The surface that the binder covers is mostly helical, with a few loop residues, and it mixes hydrophobic and aromatic side chains with charges of both signs. It belongs to a HEPN domain-containing protein from Prevotellaceae, and the binder is an 81-residue minibinder.

Target sequence: MDQVNKNTLISLQVEKAKRFLTQADEMVELKHWDLAANRYYYACFHAVQALFIAKGVNAHTHAGINTQFSLHFVKTGIVDISYGSFLARMFQLRQKADYNCAYEISENDILEIIGLSHDFIKNILKLVK

Starting binder sequence: MKAKNMTAKELLELFAKENPQYGMVFDENGNLTLENPSAPAPDIIRAGLSAKRFVKAQGASPEQLDEVDDFVSDMYDRLLQ

Here is the predicted structure of the unmutated complex.
Amino acid sequence: MDQVNKNTLISLQVEKAKRFLTQADEMVELKHWDLAANRYYYACFHAVQALFIAKGVNAHTHAGINTQFSLHFVKTGIVDISYGSFLARMFQLRQKADYNCAYEISENDILEIIGLSHDFIKNILKLVK
Amino acid sequence: MKAKNMTAKELLELFAKENPQYGMVFDENGNLTLENPSAPAPDIIRAGLSAKRFVKAQGASPEQLDEVDDFVSDMYDRLLQ
Repeated sequence: MDQVNKNTLISLQVEKAKRFLTQADEMVELKHWDLAANRYYYACFHAVQALFIAKGVNAHTHAGINTQFSLHFVKTGIVDISYGSFLARMFQLRQKADYNCAYEISENDILEIIGLSHDFIKNILKLVK
Repeated sequence: MKAKNMTAKELLELFAKENPQYGMVFDENGNLTLENPSAPAPDIIRAGLSAKRFVKAQGASPEQLDEVDDFVSDMYDRLLQ
């Protein structure tokens, strides 16, 4: 992949992360907690995808993302262990929101992650360049 | 219904047929969209979630779910501007 194409892909992922974060905040305002969970997770996912492209890390599945993030960024000390724990937490929350009809995502579930999601994305995007 | 040997597009077409209330369709360019592309953001997002849930219930593999995710994400990107 040449550098121009790589930078274009990074920019697309960064823009998706920012848009989805805004959408997540809007879903919170509308009290759609399950939709907010979905949007916060995907915002974090695209921020991590931007980082992976920038650093040449290959991961194309949601499970692979968590594993590769831990291996390349947490275990190496580039980010604190809390970042890996948070990404895993967001993946589980998204799994519940998307696939578990019996589980109701609550206001309390979401209120705990708003600030953390914003901080996670901000700090990940600093690493992208 | 078993998802084996079905493409992500075929699975989404099955979803659209079985769940017409969401108005999910493929346009003439092969892009996933809604019959009402100006629907409120919660309706657009919920349509995509419902599609992913349906496809998983059909026994889709992780790879098939990722391909469905790609279609749904592309739809969100176009409609949630």

All structures and binding outcomes here come from computation, not measurement. Each design adds mutations to the running best, which at first is the starting binder.

What do K56L and D66E do together? They replace a lysine in binder helix 2 with leucine and lengthen an acidic side chain in helix 3. The starting binder has no reliable pose on the target, so the old residues' contacts are unknown.

Result: Predicted binding is about the same, and the pose stays uncertain. Neither mutation is kept.

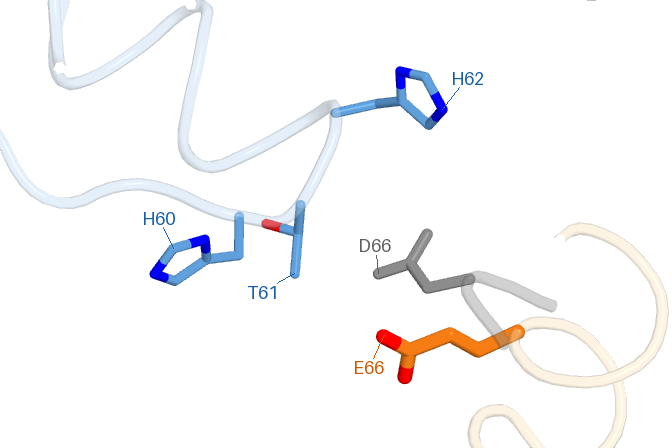
D66E near target His60, Thr61 and His62, with the old side chain in gray, the new one in orange and target residues in blue. Throughout, dashed lines are the polar contacts of just the one model drawn; a bond that most other predictions lack is treated as absent in the text.

What about D66Q alone, which trades the charge of binder Asp66 for a neutral amide?

Result: The mutation is predicted to leave binding essentially unchanged and is dropped. The binder still has no settled position.

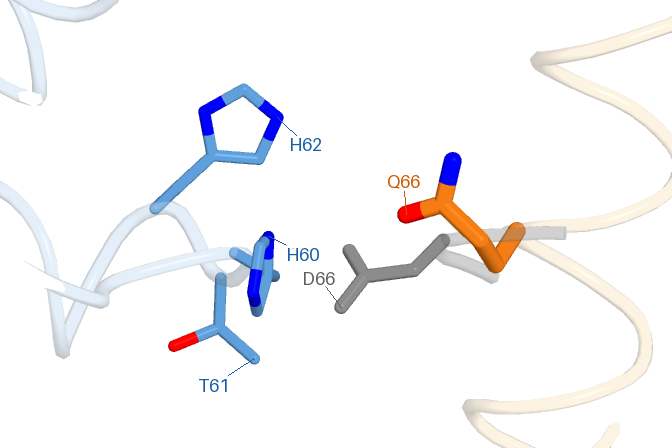
D66Q beside target His60, Thr61 and His62.

How does the binder fare with R46K and D69Y? Its Arg46, in helix 2, becomes a different positive residue, and its Asp69, in helix 3, becomes aromatic.

Result: The pair is predicted to impair binding and is discarded. There is no dependable pose to explain why.

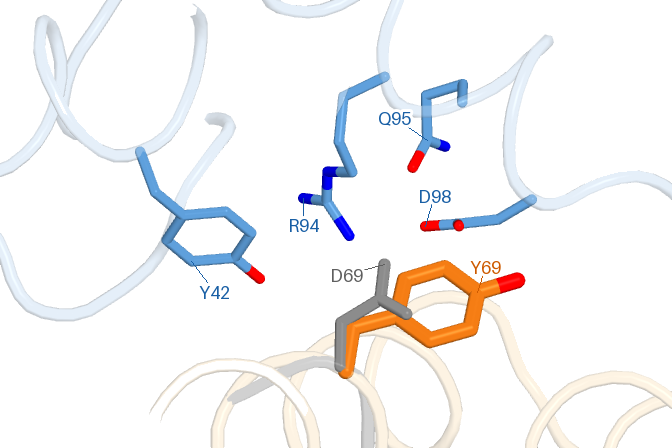
D69Y among target Tyr42, Arg94, Gln95 and Asp98, with the old binder laid onto the new pose.

Do Q58E and E67A, which add a negative charge to binder helix 2 and remove one from helix 3, make a difference?

Result: Little changes in predicted binding, and the placement remains unclear. The running best stands.

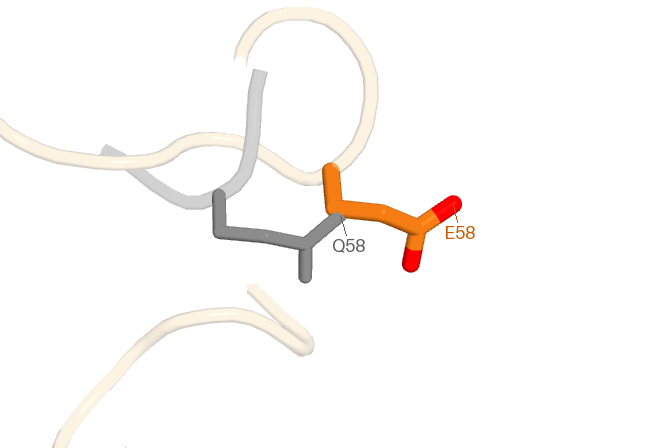
Q58E, with no target residue near enough to be drawn.

What happens when L49Y and D66Y put tyrosines in place of binder Leu49, in helix 2, and Asp66, in helix 3?

Result: These mutations are predicted to impair binding and are not kept. The pose is too uncertain to show which is responsible.

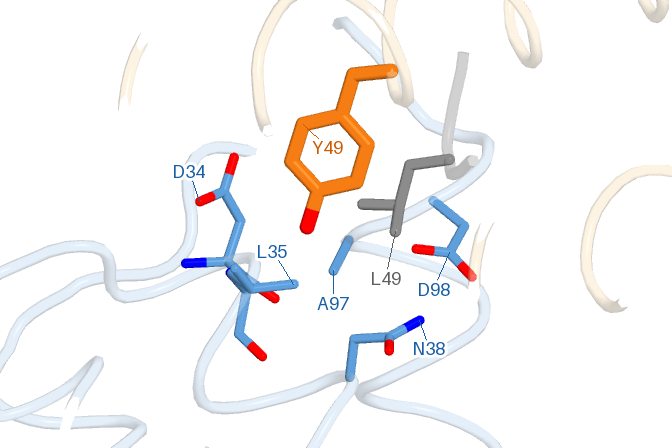
L49Y with target Asp34, Leu35, Asn38, Ala97 and Asp98.

What follows from P42A, which removes a rigid proline ring early in binder helix 2?

Result: Binding is predicted to stay much as it is, again without a trustworthy pose. The binder keeps Pro42.

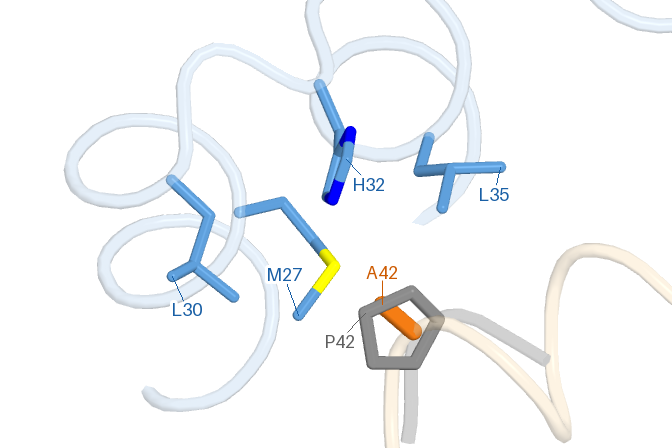
P42A near target Met27, Leu30, His32 and Leu35.

What if R53F and D69V turn two charged binder residues, Arg53 in helix 2 and Asp69 in helix 3, into hydrophobic ones?

Result: The combination is predicted to impair binding and is dropped. Either charge might be useful, but no reliable contacts show this.

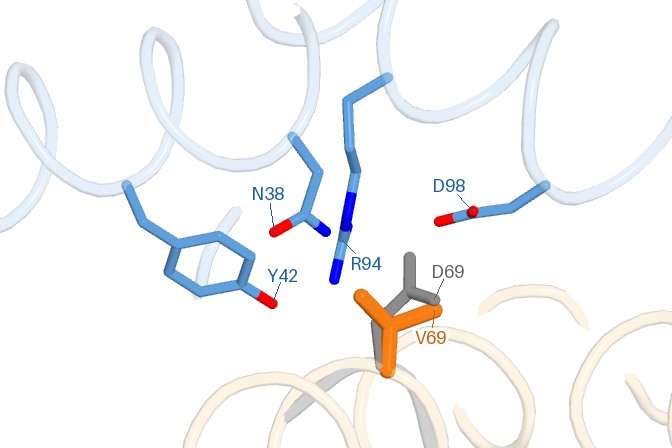
D69V with target Asn38, Tyr42, Arg94 and Asp98, the old binder superimposed on the new pose.

Does it matter if L80N makes binder Leu80, at the end of helix 3, polar?

Result: No real change in binding is predicted, and the pose is unresolved. The leucine stays.

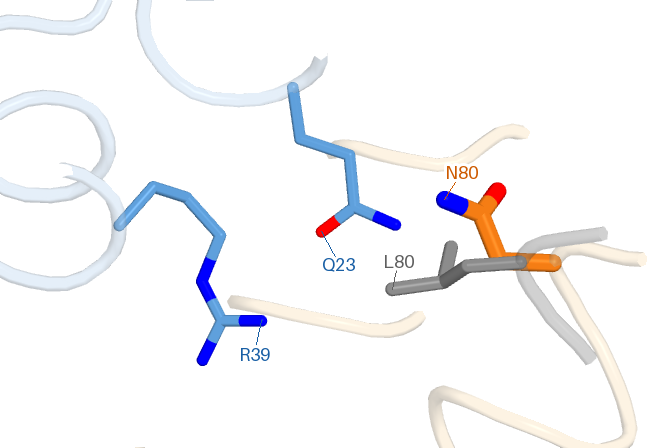
L80N beside target Gln23 and Arg39.

How do R46M and D66Q, which remove the charges of binder Arg46 and Asp66, affect the design?

Result: They are predicted to impair binding and are discarded, with no clear pose. Since D66Q alone makes little difference, losing the arginine is the likelier cause.

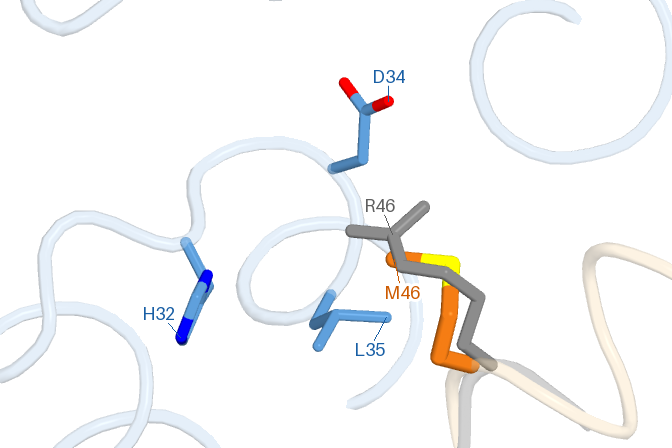
R46M near target His32, Asp34 and Leu35.

What comes of A41L and K52A? Both lie in binder helix 2, where one enlarges a small side chain and the other trims away a long, charged one.

Result: The pair is predicted to improve binding, and this design becomes the running best. It has a well-defined pose, with binder Leu41 against target Gln23 and Met27 and binder Ala52 against target Tyr99. The leucine's added hydrophobic surface may help seat the helix, although neither mutation is tested alone.

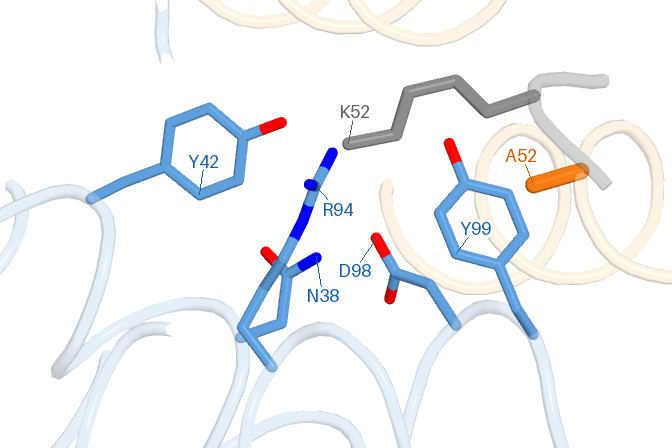
K52A among target Asn38, Tyr42, Arg94, Asp98 and Tyr99.

What is the effect of R46V with Y76Q? In the running best, binder Arg46 forms a salt bridge with target Asp34 and rests on Leu35, while binder Tyr76, in helix 3, lies against target Tyr42.

Result: These mutations are predicted to impair binding severely and are dropped. The defined pose is lost. Valine cannot form the salt bridge and glutamine has no aromatic ring, so either could contribute.

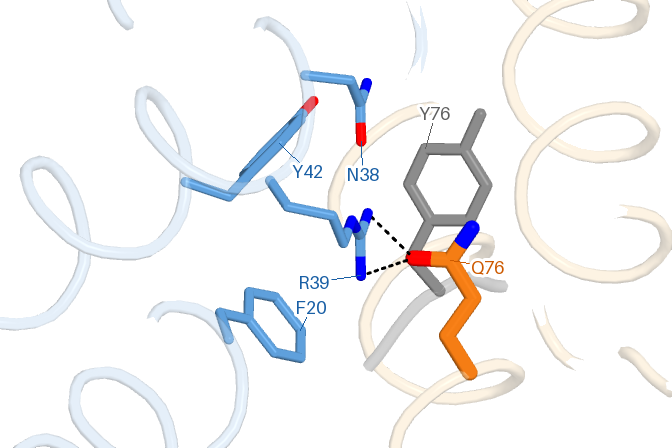
Y76Q with target Phe20, Asn38, Arg39 and Tyr42.

What does I45L do? Binder Ile45, in helix 2, touches target Met27, Leu35, Asn38 and Arg39, and leucine is the same size but branches differently.

Result: I45L is predicted to improve binding and is carried forward. Binder Leu45 keeps target Met27, Leu35 and Arg39 but leaves Asn38, and binder Leu49 gains target Leu35 while losing Ala97. Binder Tyr76 leaves target Tyr42, and binder Asp69 is no longer close to the like charge of target Asp98. Leucine's shape, along with its greater preference for helices, may let helix 2 settle better on this hydrophobic patch.

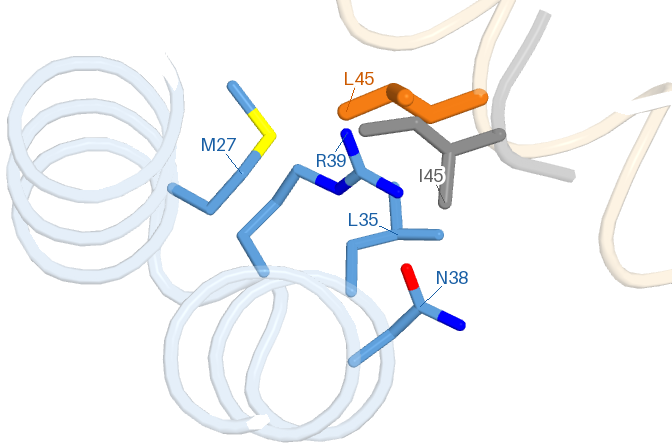
I45L among target Met27, Leu35, Asn38 and Arg39.

How does the design respond to P42F and R46L? Binder Pro42 sits against target Met27 and His32, and binder Arg46 still engages target Asp34 and Leu35.

Result: The two are predicted to impair binding greatly, so the running best stands. The binder can no longer be placed reliably. Leucine cannot pair with target Asp34, and the bulky phenylalanine may add crowding.

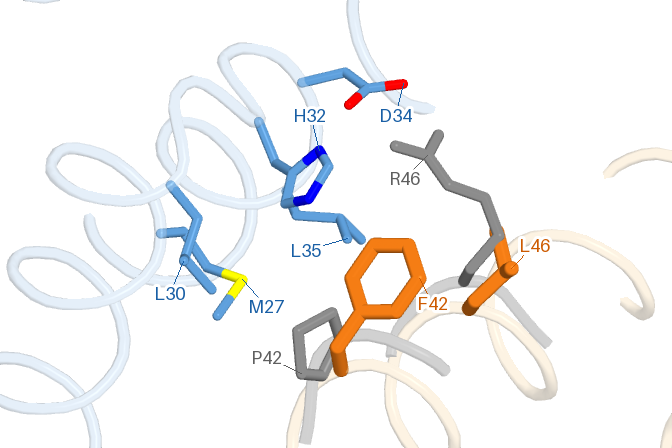
P42F and R46L with target Met27, Leu30, His32, Asp34 and Leu35.

What about R46N alone, which puts a short, neutral, polar residue where binder Arg46 meets target Asp34 and Leu35?

Result: This mutation is predicted to impair binding sharply and is discarded. No dependable pose remains, which suggests that polarity cannot stand in for arginine's charge and reach.

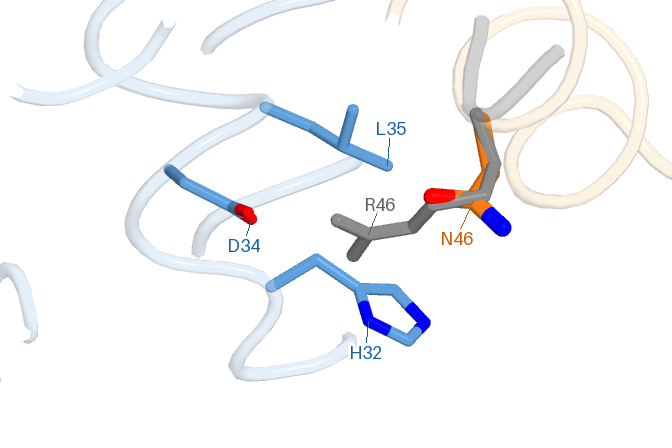
R46N beside target His32, Asp34 and Leu35.

What happens with A52K and V55A in helix 2? Binder Ala52, which returns to lysine, now only grazes target Tyr99, and binder Val55 has no consistent target contact.

Result: Together they are predicted to improve binding, giving a new running best. Binder Lys52 lies along target Asp98 and Tyr99 and forms a salt bridge with Asp98, though it also nears the positive Arg94. Binder Ala55 makes no stable contact, binder Arg53 stops touching target Asp98, and binder Asp69 is close to that aspartate again. The new salt bridge plausibly outweighs the repulsions, but V55A may contribute too. This also hints that A41L drives the earlier gain made alongside K52A.

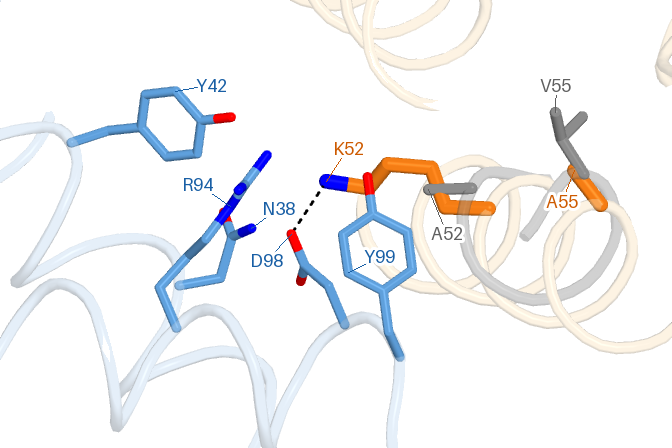
A52K and V55A with target Asn38, Tyr42, Arg94, Asp98 and Tyr99.

How do K56V and D69Q fare? Binder Lys56 leans on target Tyr99. Binder Asp69 hydrogen-bonds to target Tyr42 and forms a salt bridge with Arg94, but sits near the negative Asp98.

Result: The pair is predicted to impair binding heavily and is not kept. Binder Val56 still touches target Tyr99, and binder Gln69 keeps the hydrogen bond but loses the salt bridge. Binder Leu65 leaves target Tyr99, and binder Lys52 is no longer near target Arg94. The lost salt bridge and packing probably cost more than the eased repulsions return, although the two mutations cannot be separated.

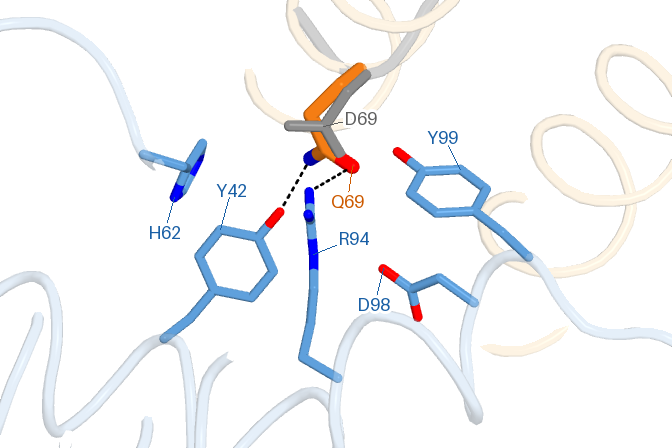
D69Q among target Tyr42, His62, Arg94, Asp98 and Tyr99.

What does R46K do by itself? It keeps a positive charge where binder Arg46 pairs with target Asp34 and covers Leu35.

Result: Even this conservative mutation is predicted to impair binding greatly, and arginine stays. Binder Lys46 retains the salt bridge but loses the contact with target Leu35. The position seems to need arginine's broad, flat guanidinium group for packing as well as for charge.

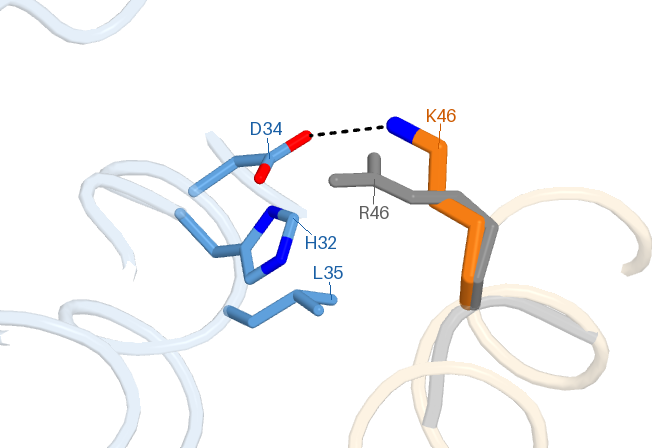
R46K near target His32, Asp34 and Leu35.

What follows from V25Y and D74E? Neither binder Val25, in strand 1, nor binder Asp74, in helix 3, has a consistent target contact.

Result: The mutations are predicted to improve binding, and both are kept. Neither new side chain makes a stable contact with the target, so the contacts do not explain the gain.

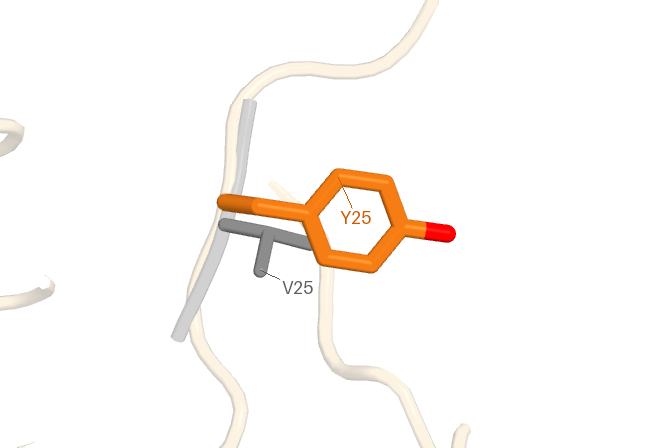
V25Y, with no target residue close enough to be shown.

This last design is the best overall. It carries V25Y, A41L, I45L, V55A and D74E, has a confidently modelled interface, and is predicted to bind far better than the start.

Final binder sequence: MKAKNMTAKELLELFAKENPQYGMYFDENGNLTLENPSAPLPDILRAGLSAKRFAKAQGASPEQLDEVDDFVSEMYDRLLQ

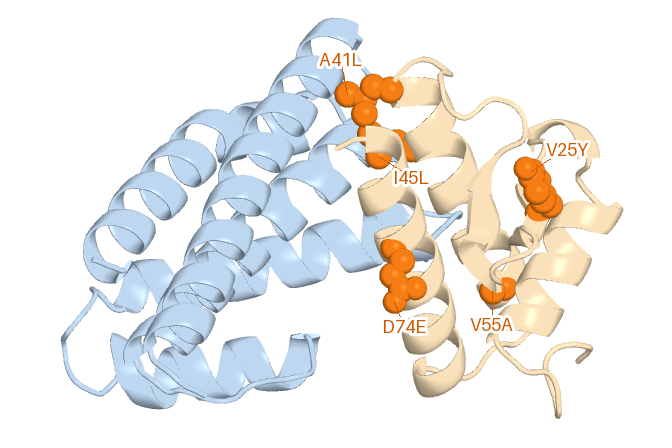
The whole final complex, with the target in pale blue, the binder in pale orange and side chains that differ from the start as orange spheres.

The predictions favor a binder whose helix 2 lays aliphatic side chains over the target's hydrophobic patch. Binder Leu41, Pro42 and Leu45 gather around target Met27, while binder Leu45 and Leu49 cover target Leu35. Leucine is preferred to isoleucine at position 45.

Around that patch, they favor complementary charges. The clearest need is binder Arg46, which both pairs with target Asp34 and packs against Leu35. Salt bridges also join binder Arg53 to target Asp34, binder Lys52 to target Asp98, and binder Asp69 to target Arg94, although these positions are only mutated alongside others. Binder Lys52, Lys56 and Leu65 surround target Tyr99, binder Tyr76 rests on target Arg39, and the untested binder Asp77 pairs with target Lys16.

The predictions argue most strongly against replacing binder Arg46, even with lysine. With less certainty, because the evidence comes from paired mutations, they also disfavor removing the charge of binder Asp69 or placing aromatic rings at binder positions 49 and 53.